# Substitutions in a nanobody modelled against a Burkholderiaceae RRM domain-containing protein

The target was an RRM domain-containing protein from Burkholderiaceae.

Target sequence: MKVLVRGLRPGVDAATLRKALKPYAEVRAVELVREGDPNRPWAWVDIAAGALAVWKLVHRLDGRYIAGCHLRWYVPAYRGRTTAPAAA

Starting nanobody, numbered sequentially along the chain: QVQLVESGGGLVQPGGSLRLSCVDSRSISGGYVMNWYRQAPGKERELVAALLTPRNTLYADSVKGRFTISRDNAKNTVYLQMRDLKPEDTAVYYCNLFDVYDFTDSPWGQGTQVTVSS

Computed backbone of the complex, before any changes:
Amino acid sequence: MKVLVRGLRPGVDAATLRKALKPYAEVRAVELVREGDPNRPWAWVDIAAGALAVWKLVHRLDGRYIAGCHLRWYVPAYRGRTTAPAAA
Amino acid sequence: QVQLVESGGGLVQPGGSLRLSCVDSRSISGGYVMNWYRQAPGKERELVAALLTPRNTLYADSVKGRFTISRDNAKNTVYLQMRDLKPEDTAVYYCNLFDVYDFTDSPWGQGTQVTVSS
């Protein structure tokens, strides 16, 4: 499942972010995005987990310091949701 | 403020095609995620397609290979090309823009109705 991570410092690369996330989830891929403002990069992270697990994870991690960055999380599939998705 | 207007819906037969349009009033230079959602009666709104970057797209499993999301930057328009339409695709379709830097979604528009029936 694809999730967006914002709050990366310019010096953080995909490998660094992947390593920092490894304790929390199985990460299939990281795509860093530097378009727009290159001083405020963000990333797409592909997490190898179902909808409920990803919802719980981002709720737990939002606003935490990871890889020396204060990260915010967005999941397009959950736009407008206030309740957890059903277990798959 | 972002104003998104959906259009291009209609009544089609199974196997038919439609192209939905979503006009964005802002010039986009990056830092946005473009999404299409749909909502059928009695169901929750669900993500159909997302333009994650100019080179990276995401589709719901139910529409993979049949729907294509794209953007025309000169017209500030996001498209959803729908092919091989099925009765299960019947819904109101909404576009949405997420501003990565402000961390905000655009308001929901009125949407555009797509009806697939024989």

All structures and binding effects described here were computed, and none was measured.

## 1. Positions 30, 52 and 106

The first step changed G to N at position 30, L to I at position 52 and S to Y at position 106, and predicted binding went down. In CDR2, L52 had rested against target K2 and W44, with a backbone hydrogen bond to W44; I52 exchanged these for packing on target W42. N30 only grazed the target, and Y106 retained the backbone bond to target R79. The CDR2 losses were a plausible cause, but the substitutions were not separated and none was kept.

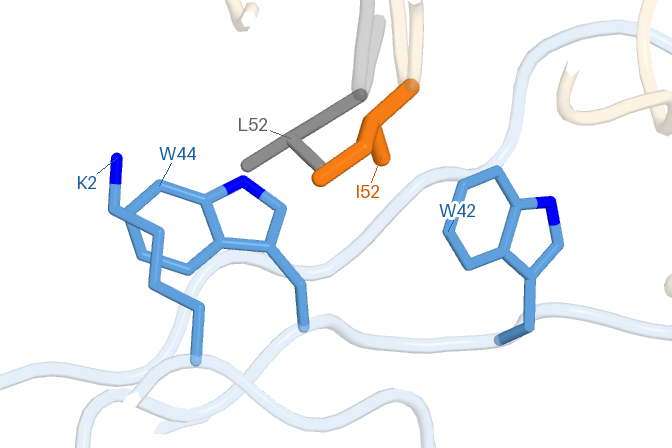
L to I at position 52 beside target K2, W42 and W44, with the old side chain gray, the new one orange and target residues blue. Here and below, any dashes link polar atoms that lie close in one sampled model; the description keeps to bonds found in a majority of the models.

## 2. Position 96

The variant with N to D at position 96 was predicted to gain affinity. In CDR3, N96 had lain against target R79. The similarly sized D96 preserved that contact and added a salt bridge, so charge pairing probably explained the gain. Elsewhere, binder N35 formed a hydrogen bond to target Y74, while binder F98 left target L4. This variant became the working design.

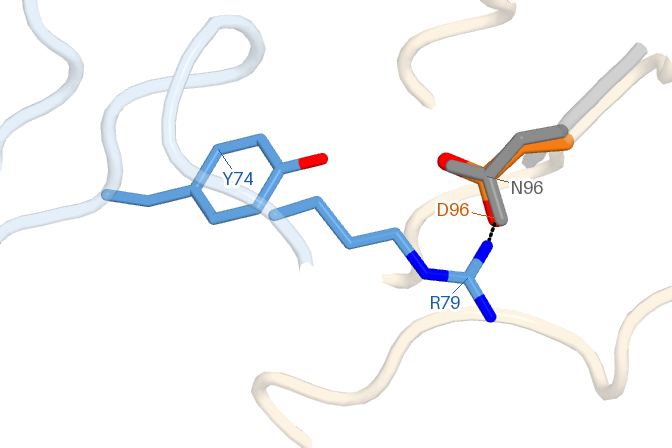
N to D at position 96, with target Y74 and R79.

## 3. Positions 56, 57 and 101

In this binder, N to G at position 56, T to I at position 57 and Y to F at position 101 together reduced predicted binding. N56 had hydrogen-bonded to target K2 and E31, whereas neither G56 nor I57 made lasting contact. Lacking the hydroxyl, F101 in CDR3 lost the bonds to the backbone of target E35 and D37. Either loss of polar contacts could have mattered, and the working design stood.

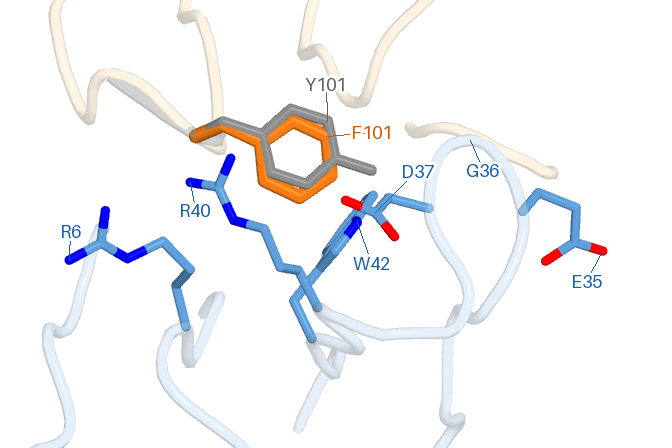
Y to F at position 101, with target R6, E35, D37, R40 and W42.

## 4. Positions 54, 56 and 105

For P to L at position 54, N to D at position 56 and D to L at position 105, the prediction was stronger binding. In CDR2, L54 packed against target E35, which proline had only brushed. D56 replaced its hydrogen bonds with a salt bridge to target K2, though it lay near the like-charged target E31. In CDR3, L105 gave up a hydrogen bond to target Y74 but still packed against Y74 and R79, whose ring and long side chain could suit a nonpolar neighbour. All three were carried forward, their separate contributions unknown.

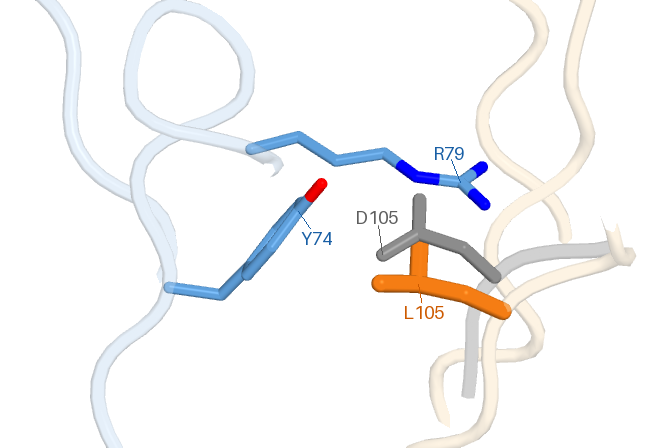
D to L at position 105, with target Y74 and R79.

## 5. Positions 30 and 98

The variant with G to Q at position 30 and F to L at position 98 was expected to gain affinity. Glycine in CDR1 had scarcely reached the target, but the long, polar Q30 lay against target E35 and G36 and hydrogen-bonded to the G36 backbone. The smaller L98 kept target Y74 and released L4.

CDR2 contacts also changed: binder T53 met target V33 and W42, D56 traded its salt bridge for packing on target W44, and L52 lost its backbone bond to W44. The gain could not be assigned to either substitution, and both entered the working design.

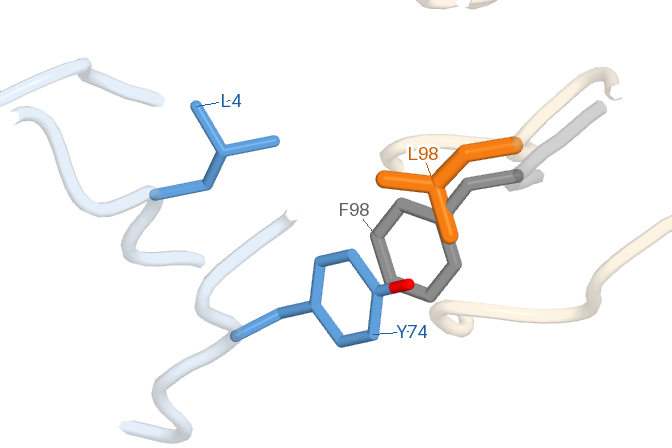
F to L at position 98, with target L4 and Y74.

## 6. Position 54

In this binder, L to A at position 54 left predicted binding about the same. L54 no longer contacted the target consistently, and neither did alanine, which suggested that the larger side chain contributed little. The working design retained leucine.

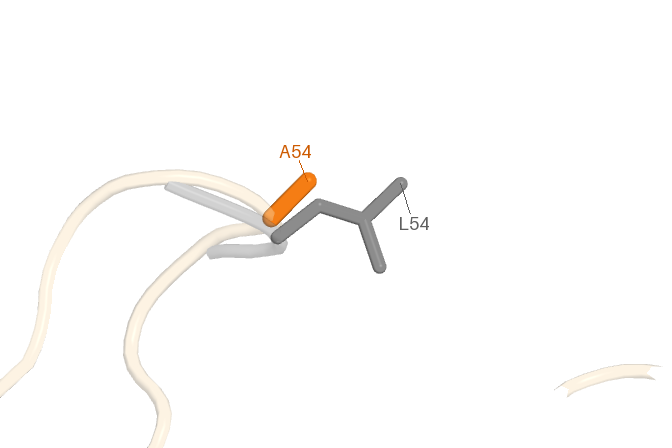
L to A at position 54, with no target residue close enough to be drawn.

## 7. Positions 54 and 104

For L to A at position 54 with T to K at position 104, predicted binding was essentially flat. Neither position engaged the target steadily before or after, so the added charge in CDR3 apparently found no partner. Binder Q30 lost its hydrogen bond to target G36 without evident cost. The pair was not adopted.

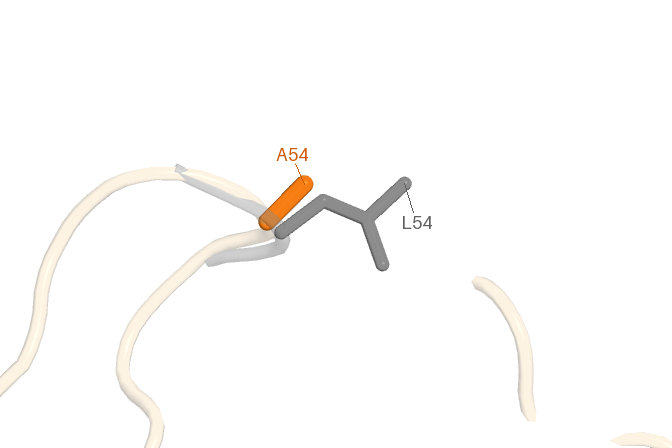
L to A at position 54, with no target residue within drawing range.

## 8. Position 58

The variant with L to V at position 58 was predicted to keep roughly the affinity of the working design. Both side chains rested on target K2, and binder L52 gained contact with target L4. A shorter hydrophobic residue seemed sufficient at this CDR2 position, but leucine remained.

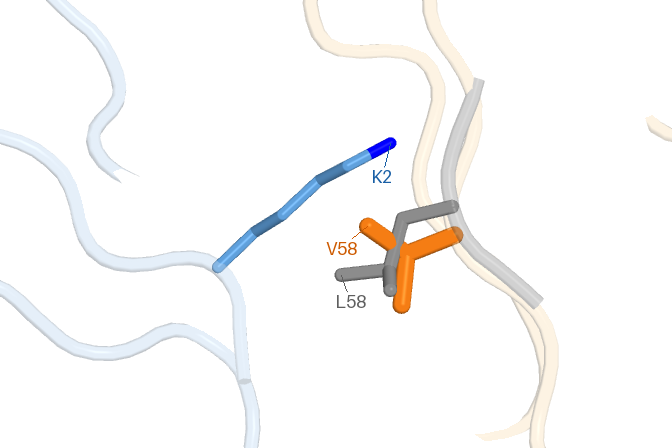
L to V at position 58, with target K2.

## 9. Positions 96 and 102

In this binder, D to N at position 96 with D to G at position 102 sharply reduced predicted binding. No reliable bound arrangement emerged, so the new contacts could not be read. Asparagine removed the charge that had paired with target R79, while D102 had only skimmed target R6. Because the starting design had bound in the model with N96, added CDR3 flexibility from glycine may also have contributed. Both substitutions were discarded.

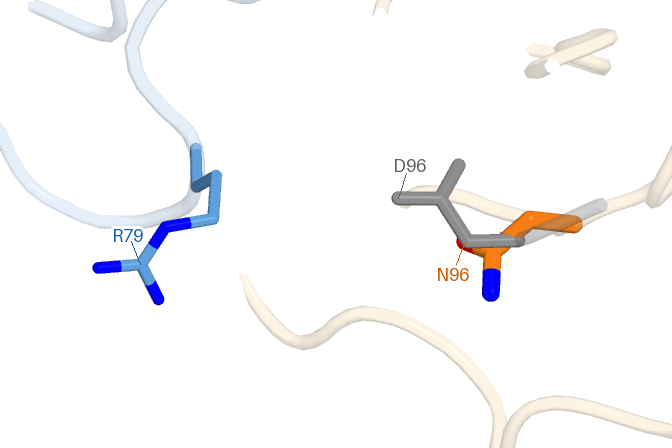
D to N at position 96, with target R79.

## 10. Positions 105 and 106

For L to F at position 105 with S to D at position 106, predicted binding was far down. F105 still lay against target Y74 and R79, and D106 kept the backbone bond to R79 without forming a salt bridge. Binder T53 lost target V33 and W42, but the local contacts did not explain so large a decline. The working design was unchanged.

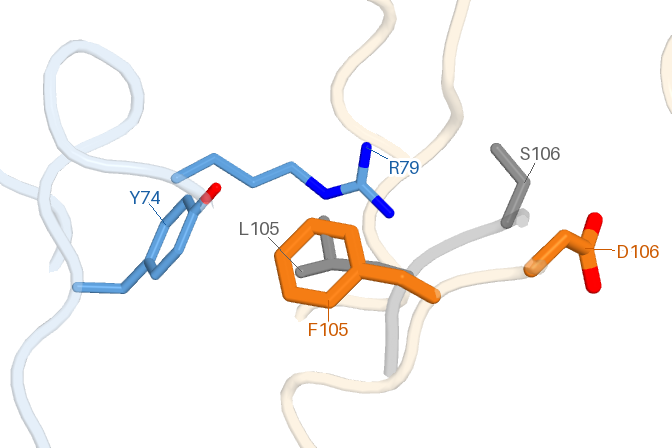
L to F at position 105 and S to D at position 106, with target Y74 and R79.

## 11. Positions 54, 58 and 104

The variant combining L to A at position 54, L to V at position 58 and T to K at position 104 was expected to bind about as well as the working design. V58 maintained contact with target K2, and the other two positions stayed clear of the target. These substitutions thus appeared tolerated together, but were not carried forward.

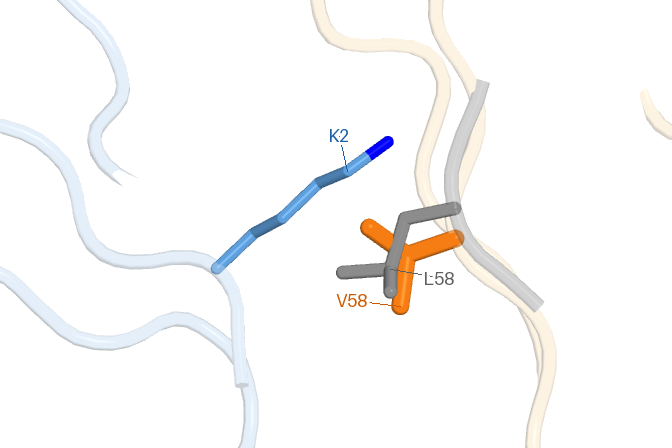
L to V at position 58, with target K2.

## 12. Positions 52, 101 and 102

In this binder, L to V at position 52, Y to W at position 101 and D to Y at position 102 greatly weakened predicted binding. V52 kept target W44 and added W42, while Y102 made no stable contact. W101 still packed against target D37 and R40 but lost tyrosine's bonds to the E35 and D37 backbone, suggesting that an aromatic ring alone was insufficient. Binder Q30 and T57 also lost hydrogen bonds to the target. The cause remained unresolved, and the set was dropped.

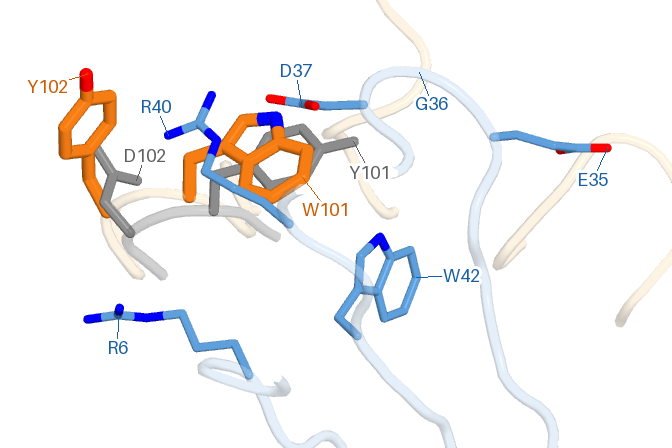
Y to W at position 101 and D to Y at position 102, with target R6, E35, D37 and R40.

## 13. Positions 30, 101 and 105

For Q to S at position 30, Y to E at position 101 and L to N at position 105, predicted binding was down. The short S30 lost glutamine's hold on target E35 and G36. E101 formed a salt bridge with target R40, but gave up tyrosine's bonds to the loop backbone and sat near the negative target D37. N105 exchanged packing on target Y74 for a hydrogen bond. The new polar contacts apparently did not offset the losses, and the working design stood.

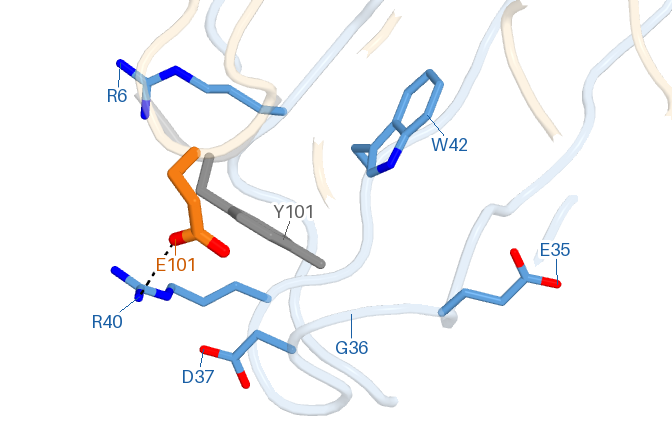
Y to E at position 101, with target R6, E35, D37 and R40.

## 14. Positions 101 and 103

The variant with Y to E at position 101 and F to Y at position 103 was predicted to lose much of its affinity. E101 retained only a hydrogen bond to the backbone of target D37. In CDR3, F103 had nestled against the target strands at L4, V5, R6, R72, W73 and Y74, whereas Y103 reached only R6 and Y74. Both positions lost packing, and neither substitution was kept.

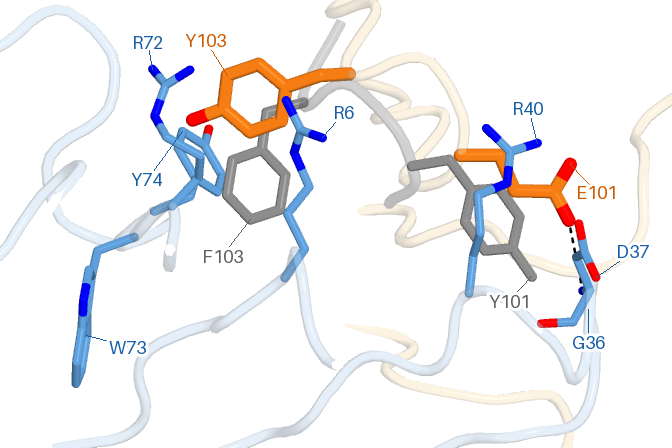
Y to E at position 101 and F to Y at position 103, with target R6, D37, R40, R72, W73 and Y74.

## 15. Position 103

In this binder, F to Y at position 103 alone reduced predicted binding severely. Y103 packed only against target R6, and CDR2 contacts rearranged. The snug site occupied by phenylalanine probably could not accommodate an added hydroxyl. This substitution could by itself have accounted for the previous step's decline, and F103 was retained.

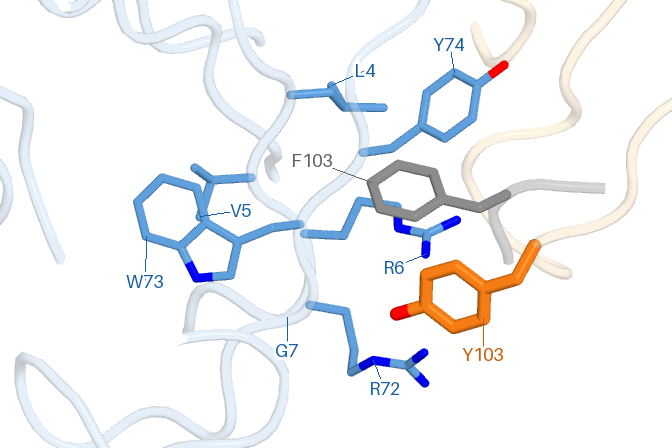
F to Y at position 103, with target L4, V5, R6, R72, W73 and Y74.

## 16. Positions 56, 101 and 105

For D to V at position 56, Y to D at position 101 and L to N at position 105, predicted binding was far down. V56 stayed on target W44 and removed the like charge near target E31. D101 paired with target R40 but lost tyrosine's packing and its bonds to the E35 and D37 backbone. N105 again hydrogen-bonded to target Y74 instead of packing on it. Seemingly favorable charge changes did not compensate, and the set was rejected.

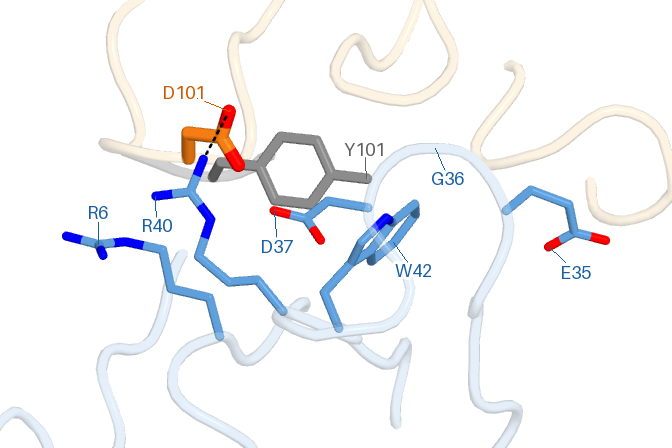
Y to D at position 101, with target R6, E35, D37 and R40.

## 17. Positions 100, 101 and 103

The variant with V to Y at position 100, Y to F at position 101 and F to Y at position 103 was expected to lose affinity heavily. The nanobody shifted on the target. Y100 kept target W42 and added G36, while F101 lost the hydrogen bonds to the loop. Y103 left most of its strand contacts, lying against target R6, R40 and W42 and bonding to the R40 backbone. This displacement was consistent with the earlier Y103 variants, though its share of the loss was not isolated. None of the substitutions was kept.

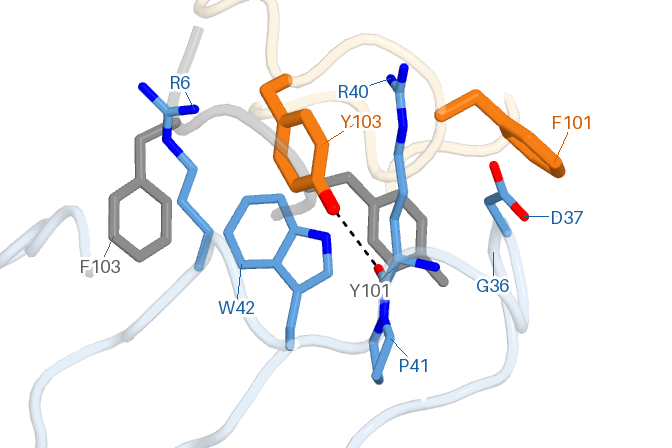
Y to F at position 101 and F to Y at position 103, with the old binder laid onto the new pose beside target R6, G36, D37, R40 and W42.

## The final design and the target's preferences

The best design came from step 5 and carried Q30, L54, D56, D96, L98 and L105. It was predicted to bind far better than the starting nanobody, with a confidently modelled interface.

Final sequence: QVQLVESGGGLVQPGGSLRLSCVDSRSISQGYVMNWYRQAPGKERELVAALLTLRDTLYADSVKGRFTISRDNAKNTVYLQMRDLKPEDTAVYYCDLLDVYDFTLSPWGQGTQVTVSS

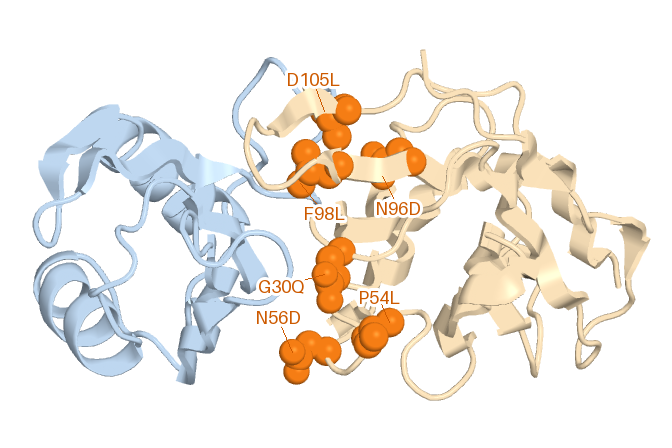
The final complex, with the target pale blue, the binder pale orange and side chains differing from the start as orange spheres.

The clearest preferences, each supported by a single substitution, were for phenylalanine at binder position 103, against the target strands, and aspartate at 96, beside target R79. The predictions also favored Y101, whose ring and hydroxyl both engaged the target loop from E35 to R40, although it was never replaced alone. Q30 at that loop, D56 on target W44, and L98 and L105 on target Y74 were supported only in combinations. Binder L52, T53 and V100 covered the target's W42 and W44 surface, while framework Y37, E44, L47 and W108, never varied, held the target stretch from P76 to R81.

Binder positions 54 and 104 tolerated the replacements tried, and 58 accepted leucine or valine. The predictions argued most directly against tyrosine at 103 and, less certainly, against replacing Y101, removing the charge at 96, or combining an aromatic residue at 105 with an acid at 106.